# Fitting a nanobody to a DUF2314 protein surface

A site that mixes oily and charged side chains poses a chemical problem: a binder must cover the nonpolar surface without stranding polar groups away from water. The target here, a DUF2314 domain-containing protein from Flavobacteriales, offers such a site across its strands, helices and loops. All structures and binding changes below are computed, not measured.

Target sequence: MKKTIIFAFLGLIILGSCKDSRENAVDAYKAVDKQKQEEIILDSLGQVANSSFADFRKAFAEQKEGTSNFFVKEKYVNDANREEHLWIRDITAKGDTLYGVVDSKPRVTNKVKHNDTIVIDPARISDWMYYDNGKLVGGFSLRYERSKLSVEEQKEFDEKYNVSFE

Starting nanobody: DVQLVESGGGLVQPGGSLRLSCAASESITFMDRMAWYRQGPGEQRELVAVIYMFDFTDYADSVKGRFTISRDNAKNMVYLLMSNLRPEDTAVYYCNRGSKNPWGQGTQVTVSS

Backbone model:
Amino acid sequence: MKKTIIFAFLGLIILGSCKDSRENAVDAYKAVDKQKQEEIILDSLGQVANSSFADFRKAFAEQKEGTSNFFVKEKYVNDANREEHLWIRDITAKGDTLYGVVDSKPRVTNKVKHNDTIVIDPARISDWMYYDNGKLVGGFSLRYERSKLSVEEQKEFDEKYNVSFE
Amino acid sequence: DVQLVESGGGLVQPGGSLRLSCAASESITFMDRMAWYRQGPGEQRELVAVIYMFDFTDYADSVKGRFTISRDNAKNMVYLLMSNLRPEDTAVYYCNRGSKNPWGQGTQVTVSS
Repeated sequence: MKKTIIFAFLGLIILGSCKDSRENAVDAYKAVDKQKQEEIILDSLGQVANSSFADFRKAFAEQKEGTSNFFVKEKYVNDANREEHLWIRDITAKGDTLYGVVDSKPRVTNKVKHNDTIVIDPARISDWMYYDNGKLVGGFSLRYERSKLSVEEQKEFDEKYNVSFE
Repeated sequence: DVQLVESGGGLVQPGGSLRLSCAASESITFMDRMAWYRQGPGEQRELVAVIYMFDFTDYADSVKGRFTISRDNAKNMVYLLMSNLRPEDTAVYYCNRGSKNPWGQGTQVTVSS
């Protein structure tokens, strides 16, 4: 049983295979509608993350004992208006400018590549997170994806990754 | 900075297997990028395997299909399971948490008949 839960956190949409042409049409329509609803929710969470990015900057500048794994998520849009969100690791600062390394493997954008060092662009921020003594701070999109799991699955997820969402 | 101690190396015949271990002095979280590197005689250190957030993995072409990186965050351990070993896999193997973390002593793997 089970299941590859991790893939859901990359934002992938998986379409089922076809059986009857009439059933296929209905299933395709439902999948497109669900994808639209997901995009609306994720855009809203991205706005929350963007507007609260100052909290991330403060925590990163202070780096109190027990904090680590500072990540930023950036939104990229290609020429066909398709969106992709990439996690950025190994954040560093030079003055007011933040830098990081692309952790995700891009599948849509050609503007950056996996393992590129980039300048963090505040206008692209769609999520942020860091680890604080066993608790995840931020991670709004991750918290949303976790919320789709059953209570039992959430317990298993938290235990497997040794993390608290409070 | 975290201390990383590699172990499990040794002398093995071609086609053999070894499991390397890397013990960390501090907690390893699911968000950490952990990697194994190796350095052969007279060579520069090269990336062999990496494990990313949520245990996504990647491998150097030369070891793909033969080596498996894994970790146990509860035990602060990272592993490299090496199978079907070849003479060219002979090297000192190092575990690392990032380019800024100091390197450990490594563990020697020697593949010869």

Numbering runs sequentially along each chain, without an antibody scheme. Every swap is in the binder, and each round is compared with the parent, the best design so far.

## CDR1 and CDR2 on the target's strands and loops

In round 1, the predicted effect of D32E/Y52H on binding is strongly negative. In the parent, binder D32 in CDR1 hydrogen-bonds to target N69, and Y52 in CDR2 to target H114. Longer glutamate and smaller histidine could each misplace a polar group, but the variant has no reliable placement to inspect.

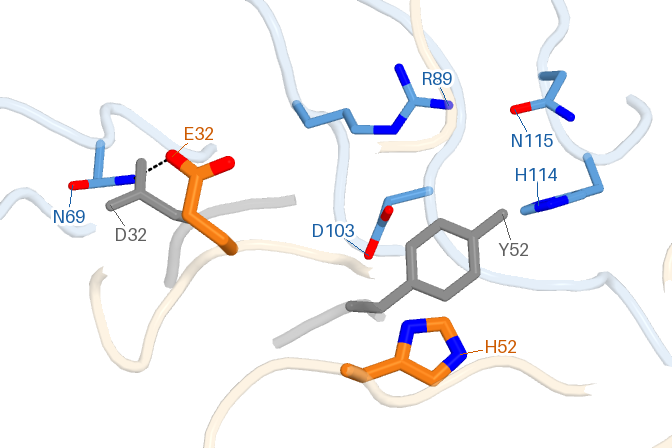
D32E/Y52H near target N69 and H114, with old side chains gray, new ones orange and target residues blue. Only one of the repeated predictions is pictured each time, with dashes for its possible hydrogen bonds; the text goes by what most predictions agree on, which may be fewer bonds.

In round 2, modelled binding by T29S/R33G trails the parent's by far. Binder T29 hydrogen-bonds to target N69 and rests against Y131, while R33 lies along target R89 despite their like charges. The variant docks uncertainly, so any relief of repulsion may be outweighed by lost surface or a floppier CDR1.

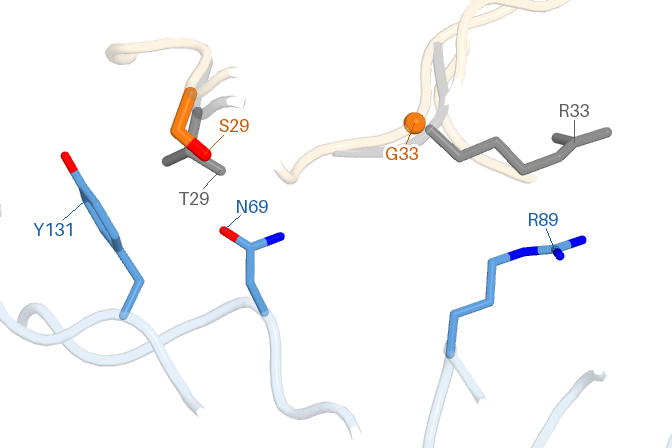
T29S/R33G laid onto the parent's pose, beside target N69, R89 and Y131.

Round 3 tests M31I/F56G, and the computed call is very unfavorable. Binder M31 nestles among target N69, F71, M129, Y131 and L136, whereas F56 has no steady partner. No dependable pose emerges. Branched isoleucine may fit poorly where flexible methionine sits, though the glycine could also unsettle CDR2.

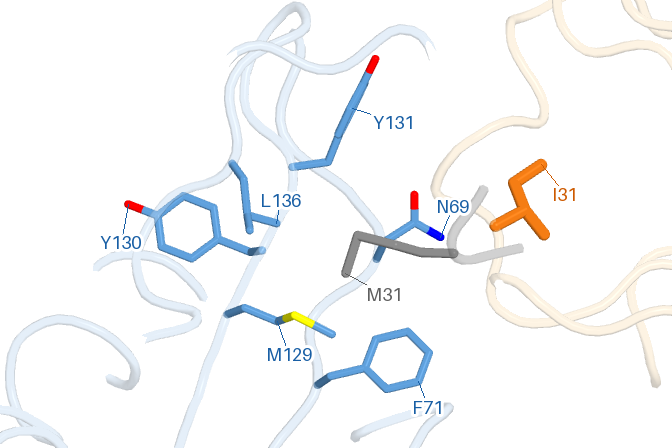
M31I laid onto the parent's pose, among target F71, M129, Y131 and L136.

In round 4, Y52D/F54S has a positive predicted effect and becomes the parent. Locally this is surprising. Binder D52 gives up target H114 and approaches the like-charged D103, while S54 abandons phenylalanine's contacts with target I6, L142, F157 and Y161.

However, the pose shifts. Binder I28 gains a backbone hydrogen bond to target N162, T29 reaches target V163, and F30 reaches target M129. Better seating of CDR1 may repay the losses, which include T29's bond to target N69 and binder D58's salt bridge to target K105.

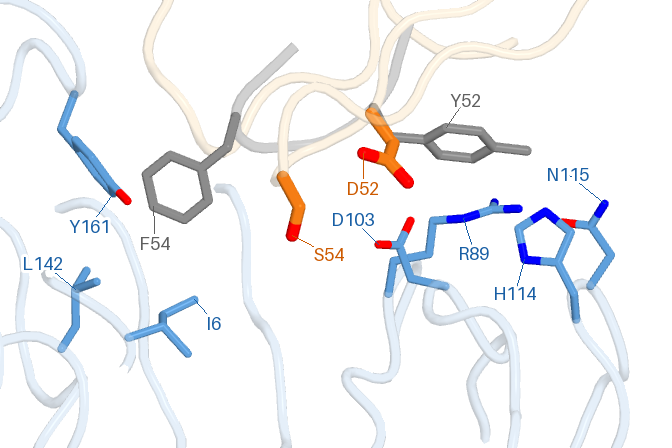
Y52D/F54S with target D103, H114, L142 and Y161.

## CDR1 and the nonpolar patch

In round 5, expected binding by T29P/F30T falls far below the parent's, and the pose is unresolved. Binder T29 had touched target Y131, N162 and V163. F30 had covered target M129, L136, L142, Y161 and V163, its backbone hydrogen-bonding to that of Y161. Threonine is probably too small for this space, and proline may distort the loop.

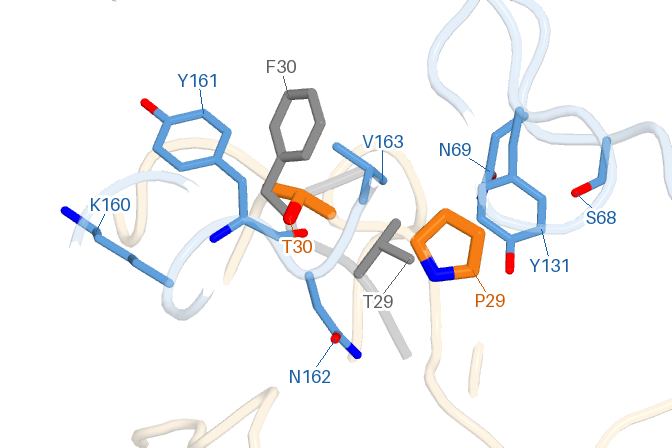
T29P/F30T laid onto the parent's pose, near target Y131, Y161 and V163.

Round 6 tries T29S/F30Y/M53S, with a strongly unfavorable prediction and no trustworthy pose. The swaps trim a methyl from binder T29, add a hydroxyl in F30's oily surroundings, and shorten M53, which had lain against target F71, W87 and M129. Each makes a packing residue more polar, a plausible shared cost.

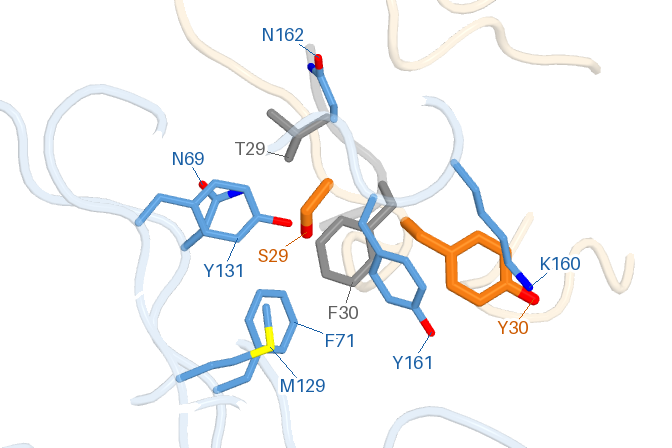
T29S/F30Y with target M129, Y131 and Y161.

In round 7, the computed effect of I28L/F30L/R33K is sharply negative. Binder I28 bonds to target N162 through its backbone, which leucine could also do. L30 lacks the broad ring, however, and K33 lacks arginine's flat end group to lay against target R89. With the placement uncertain, these remain conjectures.

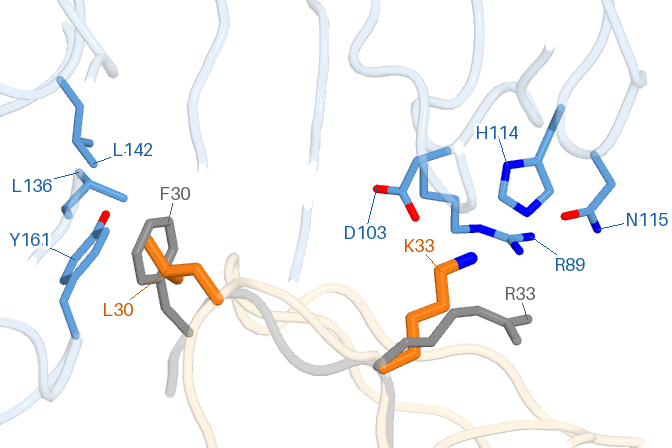
F30L/R33K laid onto the parent's pose, near target R89, L136 and Y161.

In round 8, T29N/M31T is predicted to bind far less well than the parent. Binder N29 keeps threonine's partners. T31 adds a hydrogen bond to target N69 and still meets F71 and M129, but loses Y130, Y131 and L136. The new bond apparently cannot replace methionine's reach.

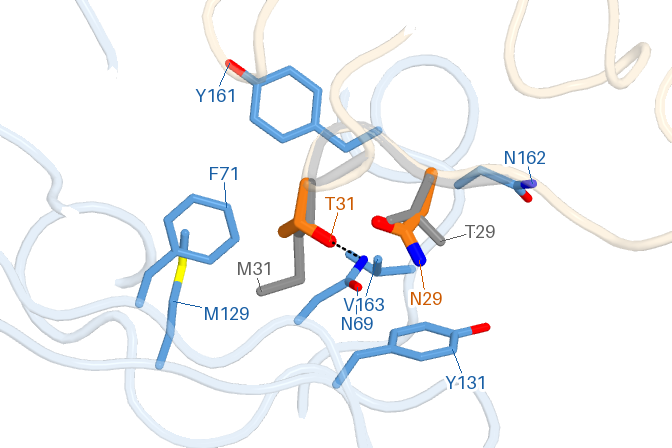
T29N/M31T beside target N69, F71, M129 and Y131.

## CDR2 and the charged loops

Round 9 tests D52G/F56S, and the modelled call is favorable, making this the parent. Glycine removes the binder carboxylate near target D103, and S56 grazes that residue where F56 had no steady contact. Binder R33 now forms a salt bridge with D103, while binder T57 bonds through its backbone to target K105 and D58 regains its salt bridge there. Less repulsion and bulk may let these charges pair, though neither swap is tested alone.

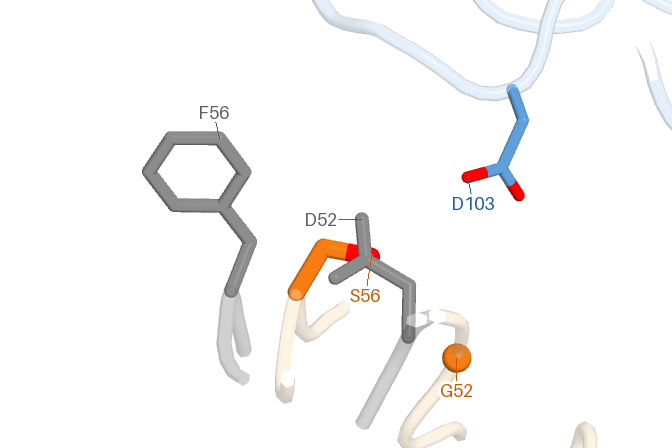
D52G/F56S near target D103.

In round 10, the predicted effect of S54N/D58A is heavily negative, and the docking becomes doubtful. Binder S54 had only brushed target Y161, but D58 had paired with target K105 and hydrogen-bonded to H114. Alanine can do neither, making it the likelier cause.

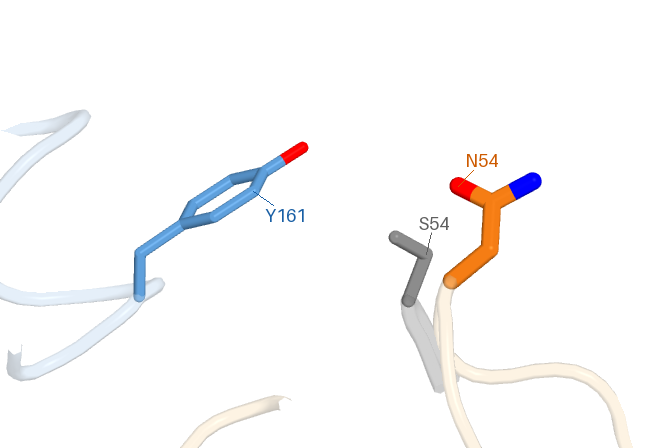
S54N laid onto the parent's pose, near target Y161.

## Both loops along the aromatic face

In round 11, computed binding by S27Q/M31H/S54Y lags far behind the parent's. Binder S27 and S54 had only skimmed target N162 and Y161, respectively, while M31 was closely surrounded. A rigid, polar histidine may suit methionine's niche badly, but no convincing pose confirms this.

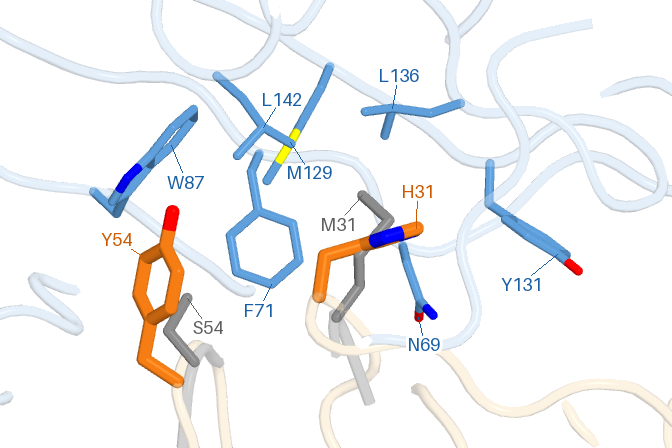
M31H/S54Y among target F71, W87, M129 and L142.

Round 12 examines M31V/D32Q, and the prediction is very unfavorable, with no settled placement. Valine probably cannot span the distance from target F71 to L136 as binder M31 does. Glutamine also changes the length and charge of the binder's partner for target N69.

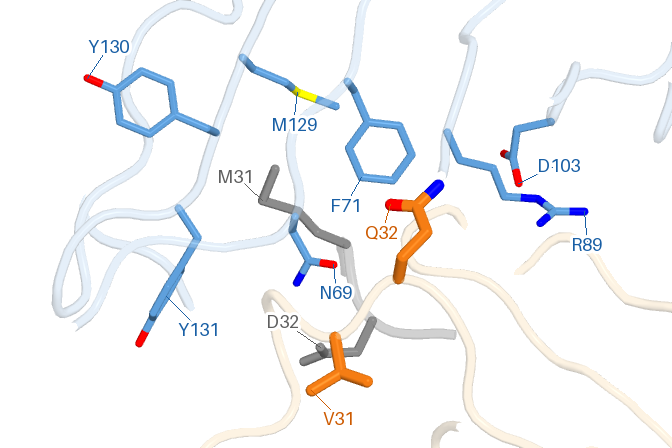
M31V/D32Q laid onto the parent's pose, near target N69, F71 and Y131.

In round 13, S27I/I28L/F30W has a large negative effect on predicted binding. Binder I27 makes only glancing contacts with target Y131 and N162, and L28 retains the backbone bond to N162. W30 keeps target M129, L142 and Y161 but loses L136 and V163, suggesting that a larger ring fits less snugly.

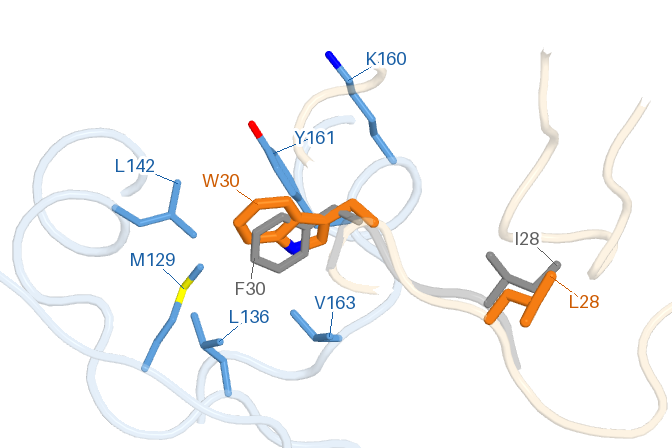
F30W/I28L with target M129, L136, Y161 and V163.

In round 14, modelled binding by M53L/S54F/N101D surpasses the parent's, and all three swaps carry forward. Binder L53 keeps methionine's contacts with target F71, W87 and M129, and position 101 in CDR3 has no steady contact before or after. F54 covers target W87, L142 and Y161, where serine only brushed Y161.

That added burial is the likeliest source of the gain. Phenylalanine left this position in round 4, together with Y52, and returns in a shifted pose with partly different neighbors. A residue's value can thus depend on its setting.

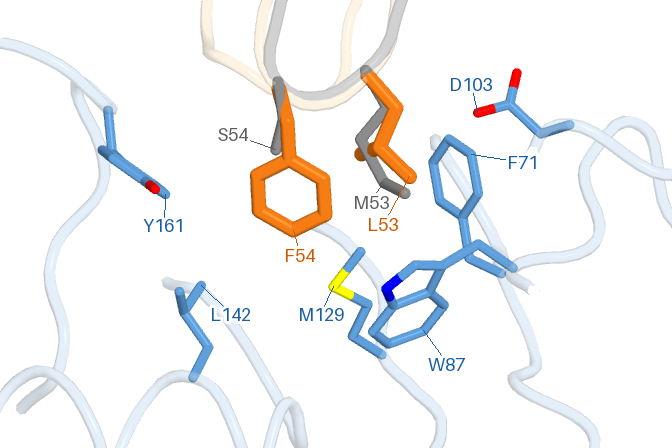
M53L/S54F against target F71, W87, L142 and Y161.

Round 15 tries T29A/D32L, and the computed call is strongly unfavorable. Alanine offers less surface than binder T29 did to target Y131, N162 and V163, and leucine cannot make D32's hydrogen bond to target N69. Either loss might explain why the pose is uncertain.

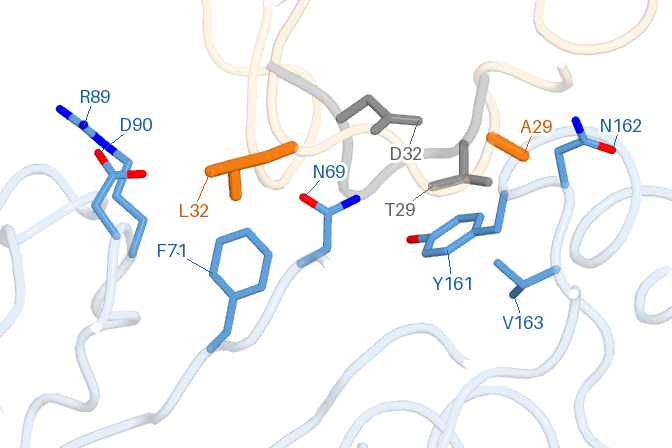
T29A/D32L laid onto the parent's pose, near target N69, N162 and V163.

In round 16, the expected effect of M31W/T57E on binding is severely negative. Binder E57 preserves the backbone bond to target K105. W31 reaches target V163 but loses M129 and Y130. Binder T29 also parts from target Y131 and V163, and D32 from target N69, as though the bulky ring displaces its neighbors.

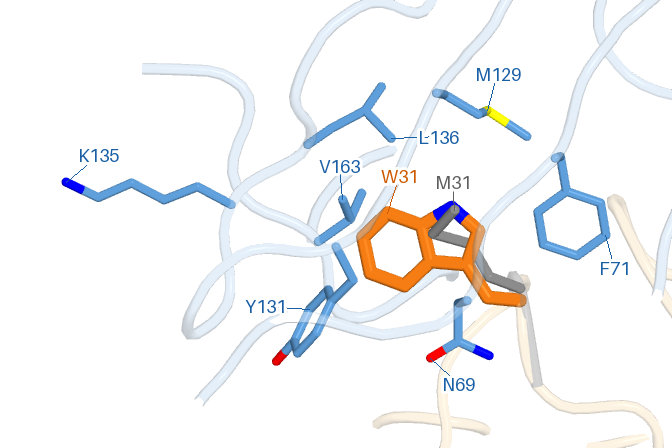
M31W among target N69, F71, M129 and V163.

In round 17, predicted binding by F30Q/L53F falls well short of the parent's. Binder F53 keeps leucine's partners, but Q30 touches only target K160 and Y161, losing the rest of the patch and the backbone bond. Binder T29 loses target V163, M31 loses target Y130, and framework N73 loses its backbone bond to target N162. A polar side chain at 30 seems to loosen this whole edge.

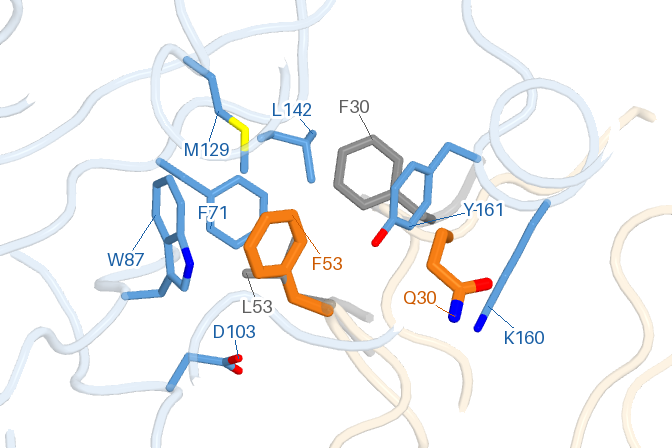
F30Q/L53F with target F71, W87, K160 and Y161.

## What the target wants

The best design comes from round 14 and differs from the start by Y52G/M53L/F56S/N101D. Its interface is confidently modelled, and its predicted binding is far better than the starting nanobody's.

Final nanobody: DVQLVESGGGLVQPGGSLRLSCAASESITFMDRMAWYRQGPGEQRELVAVIGLFDSTDYADSVKGRFTISRDNAKNMVYLLMSNLRPEDTAVYYCNRGSKDPWGQGTQVTVSS

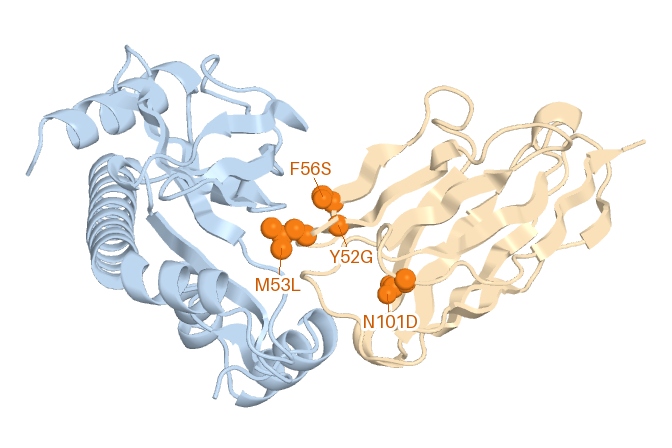
The final complex, with the target pale blue, the binder pale orange and side chains that differ from the start as orange spheres.

The predictions favor a closely fitted nonpolar core. Binder 30 suits phenylalanine, spanning target M129, L136, L142, Y161 and V163, and binder 31 suits flexible methionine beside target F71 and Y131. In the final pose, binder L53 and F54 extend this cover across target W87.

At the rim, the predictions favor keeping binder T29 against target Y131 and V163, D32 bonded to target N69, R33 paired with target D103, and D58 bonded to target H114. Backbone bonds from binder I28 and N73 to target N162, and from T57 to target K105, complete the edge. Small, uncharged residues at binder 52 and 56 appear to suit the area around target D103.

The changes to avoid are smaller, bulkier or more polar residues at binder 30 and 31, and removal of the polar partners at 32 and 58. Because every round combines swaps, these preferences are inferences from recurring patterns and modelled contacts.